Interviewer: The target is the ribonuclease P protein component from Candidatus Cloacimonadota.

Target sequence: MVRWITSHAEYTEFRNPDFYFRTANFYVPVLIRIGEAALGITNSRRIGNAVRRNLLKRRIKAWIHQNEGQIPDGFKLVLVSKSGAGQLSWQDLCNQLSTLCSMLQKRATS

Starting minibinder: DPELEEAIKNFVEFMKEFLSPKEWEMFKEAFAEFLKEKAKLESDGDKQELFWEFRTDFVQRIIRERKREARRNQ

Predicted structure:
């Protein structure tokens, strides 16, 4: 089960991340912490209006609910959307999220 | 490498805060081994990789042990 990050204080922890992942449209700071997997989303105003930002957020959450367990316990992540993220097709979004989870799992078991 | 040393210090402080006394003794032993292995390395990149491995391995060990204990108590 993935816990969603909601507090400002928890988001500020990611200013000094333990590691980074990058995809074409996301910057993903990572923290190694004892606890269940946790995920946050930061959508900048640059990716689009409120409708676009809310749609992207809903699509990310939908993918995560369909793919629970792809983020191992012991990690906290924030998906920081970058230019073009608001225009991603569903398939391209899924591909980037799947690639991110594969990269994280590879680092977690090495 | 002052950035790596600060990161190590911060991680140790996190572990002090979140670990039980038993788990803290496990950490001190694992940390001593990490320091010995780090001292053998010349490259800052290799030291950073060792620190990443140490952190992930130890945190995963604690999570697995806590899950095992939870199952035994059900």
């Amino acid at each position: 089960m993935v816990r969603w990050i909601t507090s400002h204080a928890e988001y500020t922890e990611f200013r000094n991340p333990d590691f980074y992942f990058r995809t074409a449209n996301f910057y993903v700071p990572v923290l190694i912490r004892i606890g269940e997997a946790a995920l946050g989303i930061t959508n900048s105003r640059r990716i689009g209006n409120a409708v676009r930002r809310n749609l992207l957020k809903r699509r990310i959450k939908a993918w995560i609910h369909q793919n629970e367990g792809q983020i191992p316990d012991g990690f906290k992540l924030v998906l920081v959307s970058k230019s073009g993220a608001g225009q991603l097709s569903w398939q391209d979004l899924c591909n980037q999220l799947s690639t991110l989870c594969s990269m994280l799992q590879k680092r977690a078991t090495s | 490498d002052p950035e790596l040393e600060e990161a190590i210090k911060n991680f140790v402080e996190f572990m002090k805060e979140f670990l039980s006394p038993k788990e803290w003794e496990m950490f001190k032993e694992a940390f001593a081994e990490f320091l010995k292995e780090k001292a053998k390395l010349e490259s800052d990149g290799d030291k950073q990789e060792l620190f990443w491995e140490f952190r992930t391995d130890f945190v995963q060990r604690i999570i697995r042990e806590r899950k095992r204990e939870a199952r035994r108590n059900q």

All structures and mutation effects here come from computational prediction, not measurement.

What does F14R do to the binder?

Designer: It is predicted to bind more tightly, and becomes the current lead. In helix 1, arginine lies against target R33 as phenylalanine did, despite bringing like charges together. Binder I63 also gains contact with target I34, which may contribute.

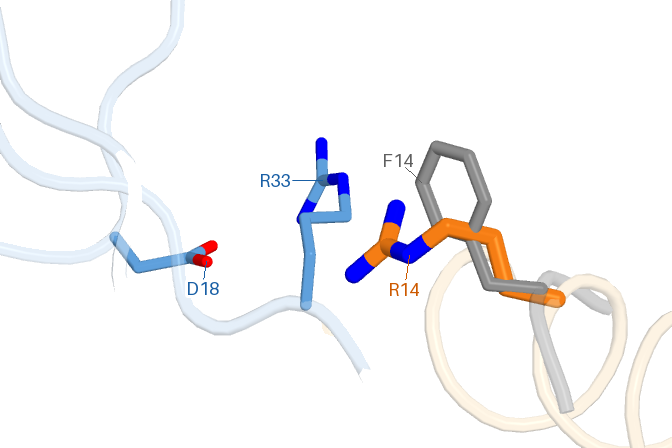
F14R near target D18 and R33, with the old side chain gray, the new one orange and target residues blue. Throughout, dashed lines are the polar contacts of just the one model drawn; a bond that most other predictions lack is treated as absent in the text.

Interviewer: What about T56I, in helix 3?

Designer: Predicted binding is about the same, so threonine stays. It touches target F75 and A108, whereas isoleucine reaches I32, F75 and R107. Losses elsewhere may offset that: binder E49 loses its salt bridge to target R107, and binder W52 leaves target I32 and F75.

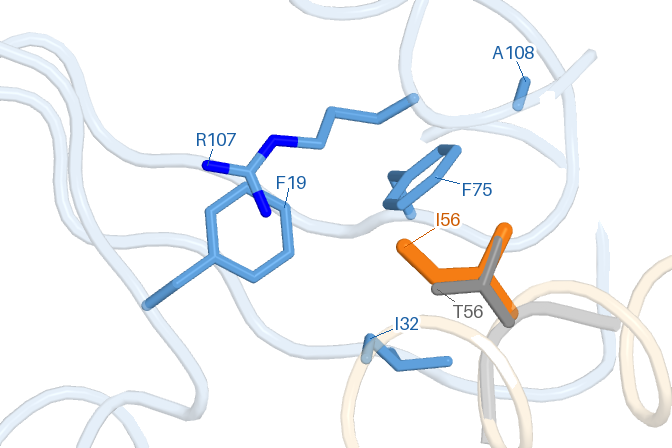
T56I with target F19, I32, F75, R107 and A108.

Interviewer: And M15W, in helix 1?

Designer: The modelled interaction gets much weaker. Methionine rests against target I34, but with tryptophan the binder cannot be placed reliably. A rigid ring system may not fit where a flexible chain does.

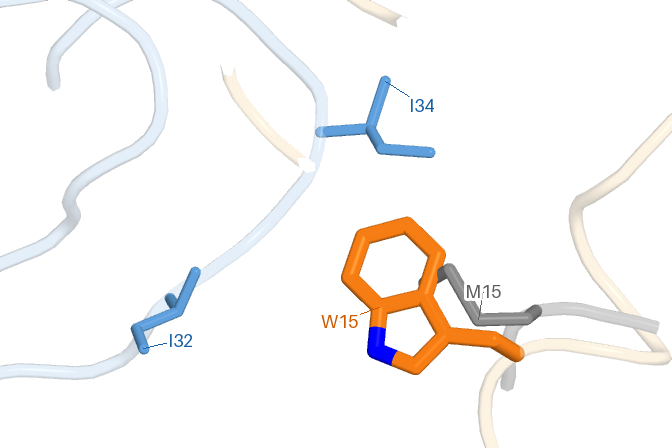
M15W beside target I32 and I34.

Interviewer: How does V59W fare?

Designer: This design is predicted to bind far more weakly. Valine in helix 3 nestles against target I32 and I34, and tryptophan leaves the binding arrangement uncertain. It is probably too large for that hydrophobic spot.

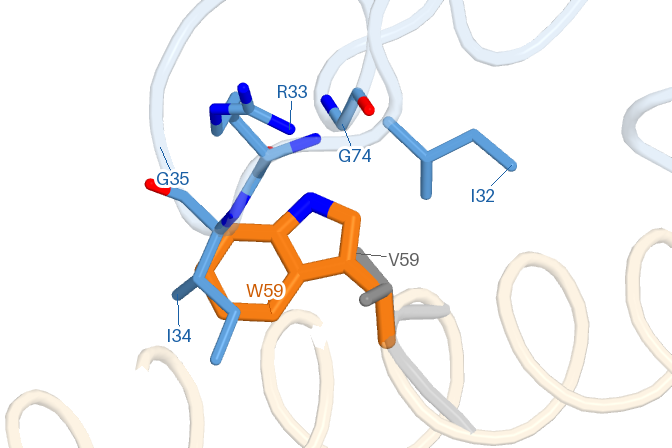
V59W laid onto the earlier design's pose, with target I32, R33, I34, G35 and G74.

Interviewer: What happens with R55W?

Designer: Predicted binding weakens sharply. This helix 3 arginine contacts target I32 and forms a salt bridge with target D18. Tryptophan yields no dependable model of the complex, plausibly because it adds bulk while removing the charge pairing.

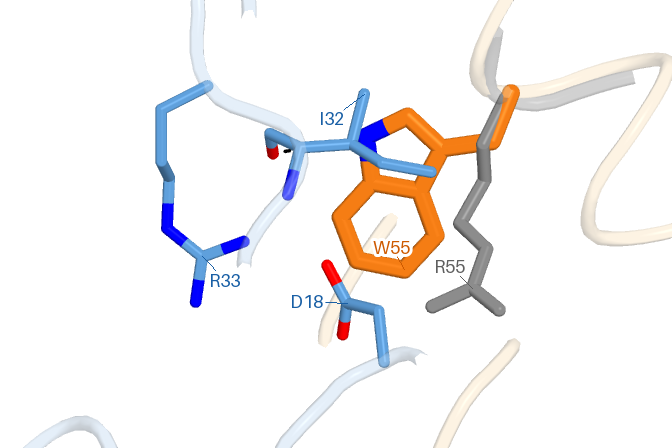
R55W with target D18, I32 and R33.

Interviewer: And F18E in the binder's helix 1?

Designer: The modelled interaction gets much stronger, making F14R+F18E the current lead. Phenylalanine has no consistent contact with the target, and glutamate only grazes target I34, so the contacts don't explain the gain.

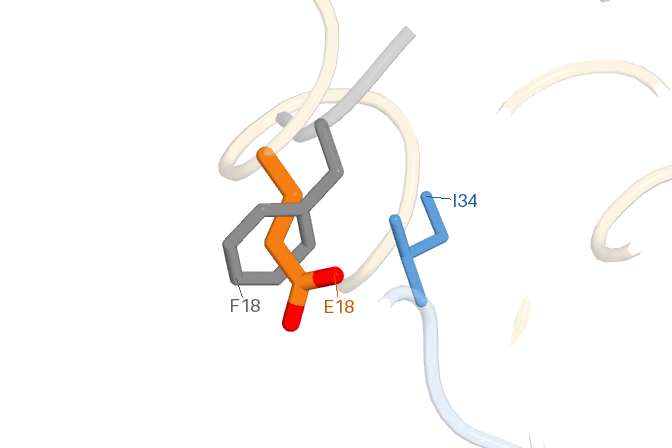
F18E near target I34.

Interviewer: What does I63Q do?

Designer: The design is predicted to bind much more weakly. Isoleucine in helix 3 sits against target I34 and D73. Glutamine keeps I34, loses D73 and reaches target G35, hydrogen bonding to its backbone. That bond apparently cannot replace a hydrophobic side chain beside I34.

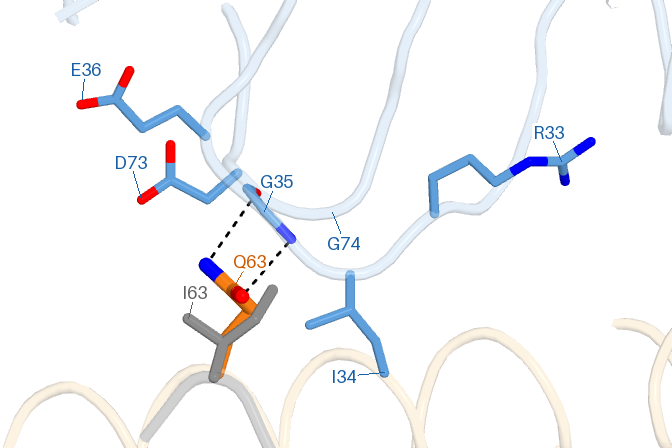
I63Q with target I34, G35, D73 and their neighbours.

Interviewer: How about W52I?

Designer: It is predicted to bind far more tightly, so the current lead becomes F14R+F18E+W52I. Tryptophan in helix 3 spans target F19, I32, F75 and R107, with a hydrogen bond to the R107 backbone. Isoleucine keeps only the packing against F19 and R107, and binder T56 loses target I32. A smaller hydrophobic residue may sit more comfortably, though the contacts alone don't account for the improvement.

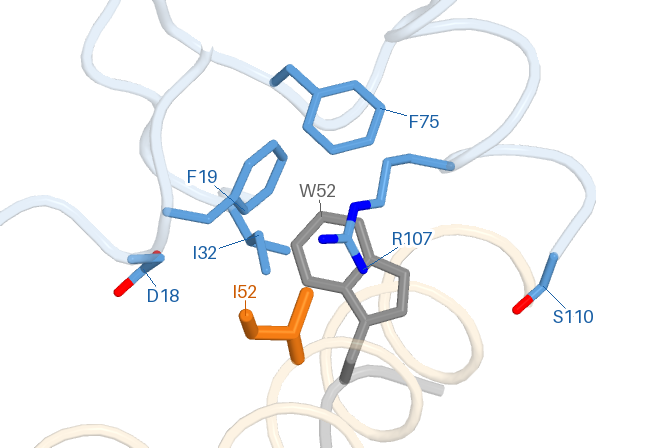
W52I with target D18, F19, I32, F75, R107 and S110.

Interviewer: Back at binder position 14, what about R14V?

Designer: The modelled interaction gets weaker, and arginine stays. It leans on target R33, while valine makes no lasting contact. Since phenylalanine also reaches R33, length may matter, although that doesn't explain arginine's advantage over phenylalanine.

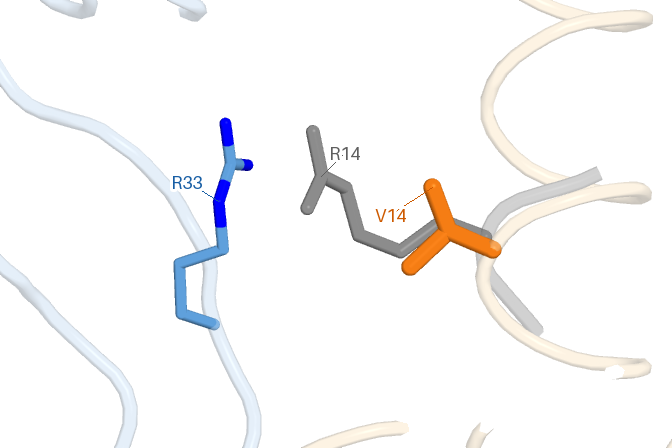
R14V beside target R33.

Interviewer: And E18W in the binder?

Designer: Predicted binding is far weaker. Glutamate just brushes target I34, and with tryptophan the binder has no convincing placement. Both aromatic residues tried here do much worse than glutamate, suggesting a preference for something smaller, polar or negatively charged.

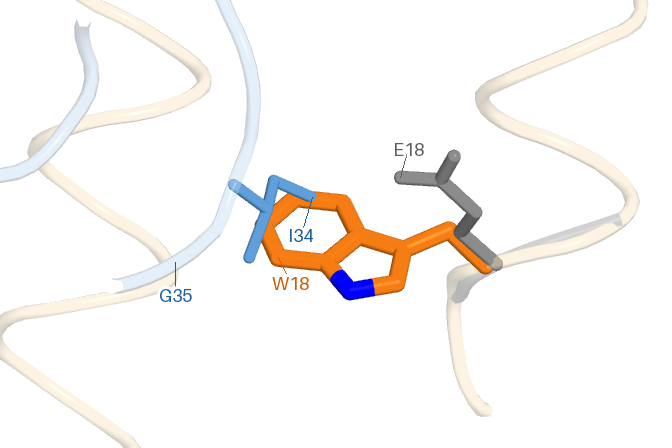
E18W laid onto the earlier design's pose, with target I34 and G35.

Interviewer: What comes of V59L?

Designer: The modelled interaction becomes much weaker. Valine's fit against target I32 and I34 gives way to an uncertain complex. Leucine is also hydrophobic, so its extra length or different branching is the likely problem.

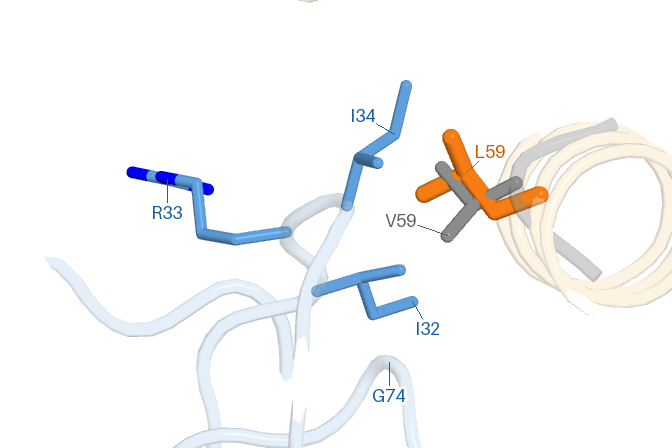
V59L with target I32, R33, I34 and G74.

Interviewer: And V59G?

Designer: That too is predicted to bind far more weakly. Glycine loses target I32 and hardly reaches I34. Binder R14 stops packing against target R33, and binder R55 against target D18. R55 now hydrogen bonds to the target's I32 backbone and approaches the like-charged R33. Taken with leucine and tryptophan, this suggests a space closely matched to valine.

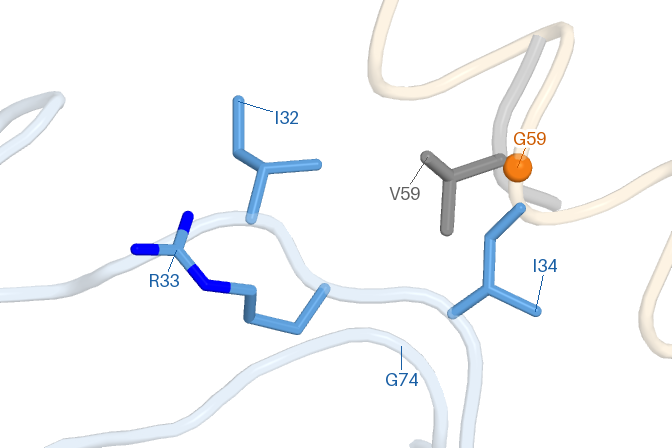
V59G with target I32, R33, I34 and G74.

Interviewer: What does D57S change?

Designer: Predicted binding is essentially unchanged, and the current lead stands. Aspartate in helix 3 hydrogen bonds to target S110, while serine has no regular partner on the target. That bond seems to contribute little.

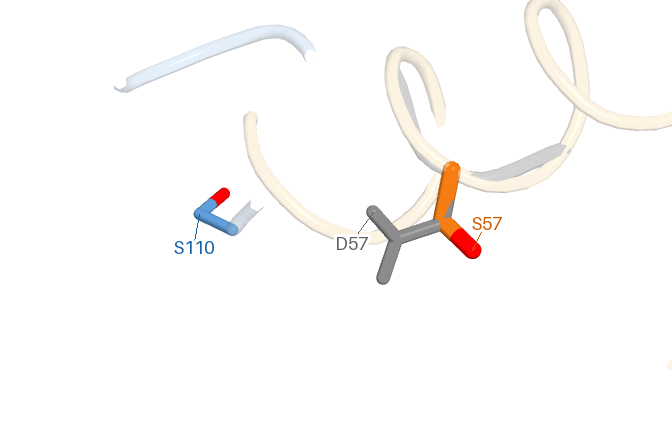
D57S near target S110.

Interviewer: How does I52V compare?

Designer: The modelled interaction is about as strong, so isoleucine is kept. Valine retains target F19 but loses R107, which suggests that a compact hydrophobic contact with F19 is enough.

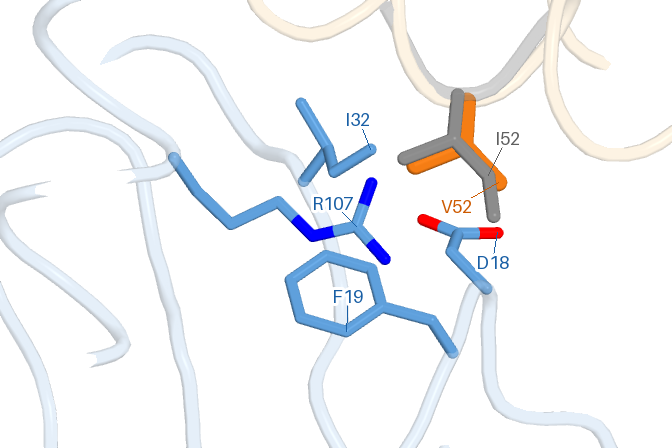
I52V with target D18, F19, I32 and R107.

Interviewer: What about T56I, now that binder position 52 is isoleucine?

Designer: Again predicted binding holds level, and threonine remains. Here it touches only target F75, while isoleucine adds F19, I32 and R107. The wider contact brings no evident benefit.

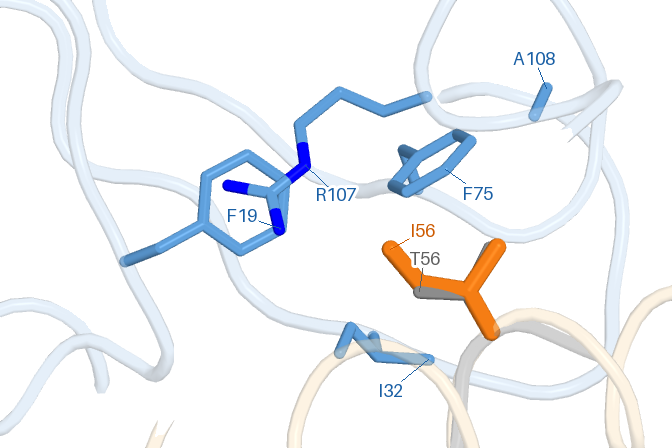
T56I among target F19, I32, F75, R107 and A108.

Interviewer: And Q60F?

Designer: It is predicted to bind more weakly. Glutamine in helix 3 hydrogen bonds to the backbone of target D73 and touches A108. Phenylalanine spreads over target P72, D73, G74, F75 and A108 but cannot make that bond, which probably matters more than the added packing.

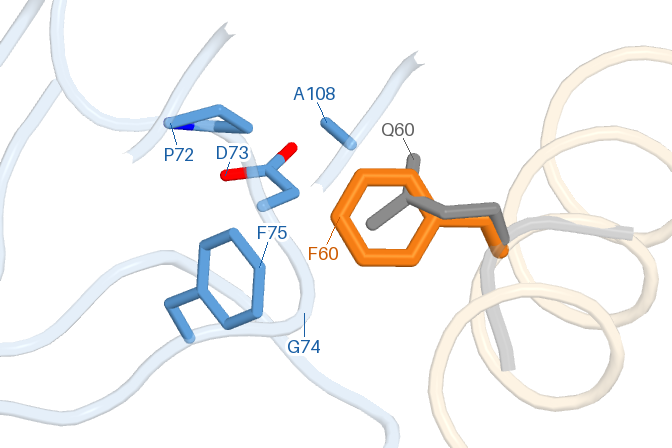
Q60F with target P72, D73, G74, F75 and A108.

Interviewer: What happens with D57T?

Designer: The modelled interaction stays much the same, so aspartate is retained. Its hydrogen bond to target S110 becomes a glancing contact with threonine, again implying that the bond is dispensable.

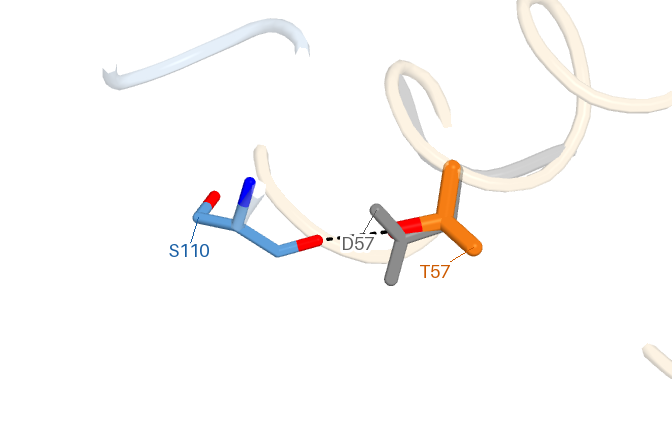
D57T near target S110.

Interviewer: Which design is best overall?

Designer: F14R+F18E+W52I, which is predicted to bind far more tightly than the start and has a confidently modelled interface.

Its sequence: DPELEEAIKNFVERMKEELSPKEWEMFKEAFAEFLKEKAKLESDGDKQELFIEFRTDFVQRIIRERKREARRNQ

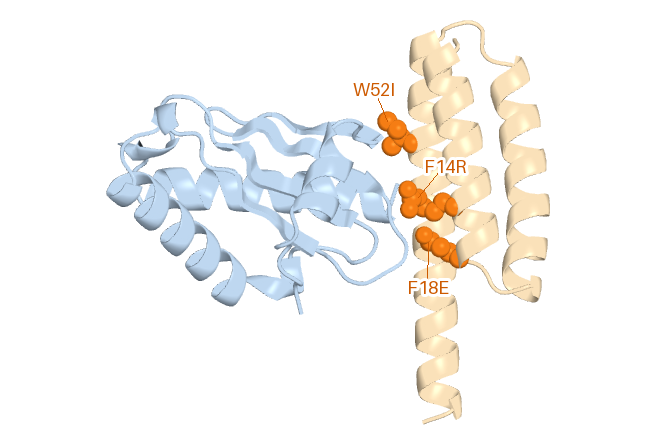
The whole final complex, with the target pale blue, the binder pale orange and the side chains of F14R+F18E+W52I as orange spheres.

Interviewer: What does this target want from a binder?

Designer: The predictions favor closely fitted hydrophobic side chains around target I32 and I34, supplied by binder V59, I62 and I63 in helix 3 and M15 in helix 1. Position 59 does best with valine, and 63 with isoleucine over glutamine. Against target F19, binder position 52 favors compact isoleucine or valine.

Around that core, they favor keeping binder R55 paired with target D18, and binder Q60 bonded to the backbone of target D73. Binder E49 and K67 form modelled salt bridges with target R107 and D73 respectively, though, like I62, they are never varied. In helix 1, arginine is preferred at 14 and glutamate at 18, for reasons the contacts leave open. Binder positions 56 and 57 tolerate the mutations tried.

The predictions argue against tryptophan at binder positions 15, 18, 52, 55 and 59, phenylalanine at 18 and 60, valine at 14, and either lengthening or removing the side chain at 59. On this surface, they favor suitable size and chemistry over simply touching more of the target.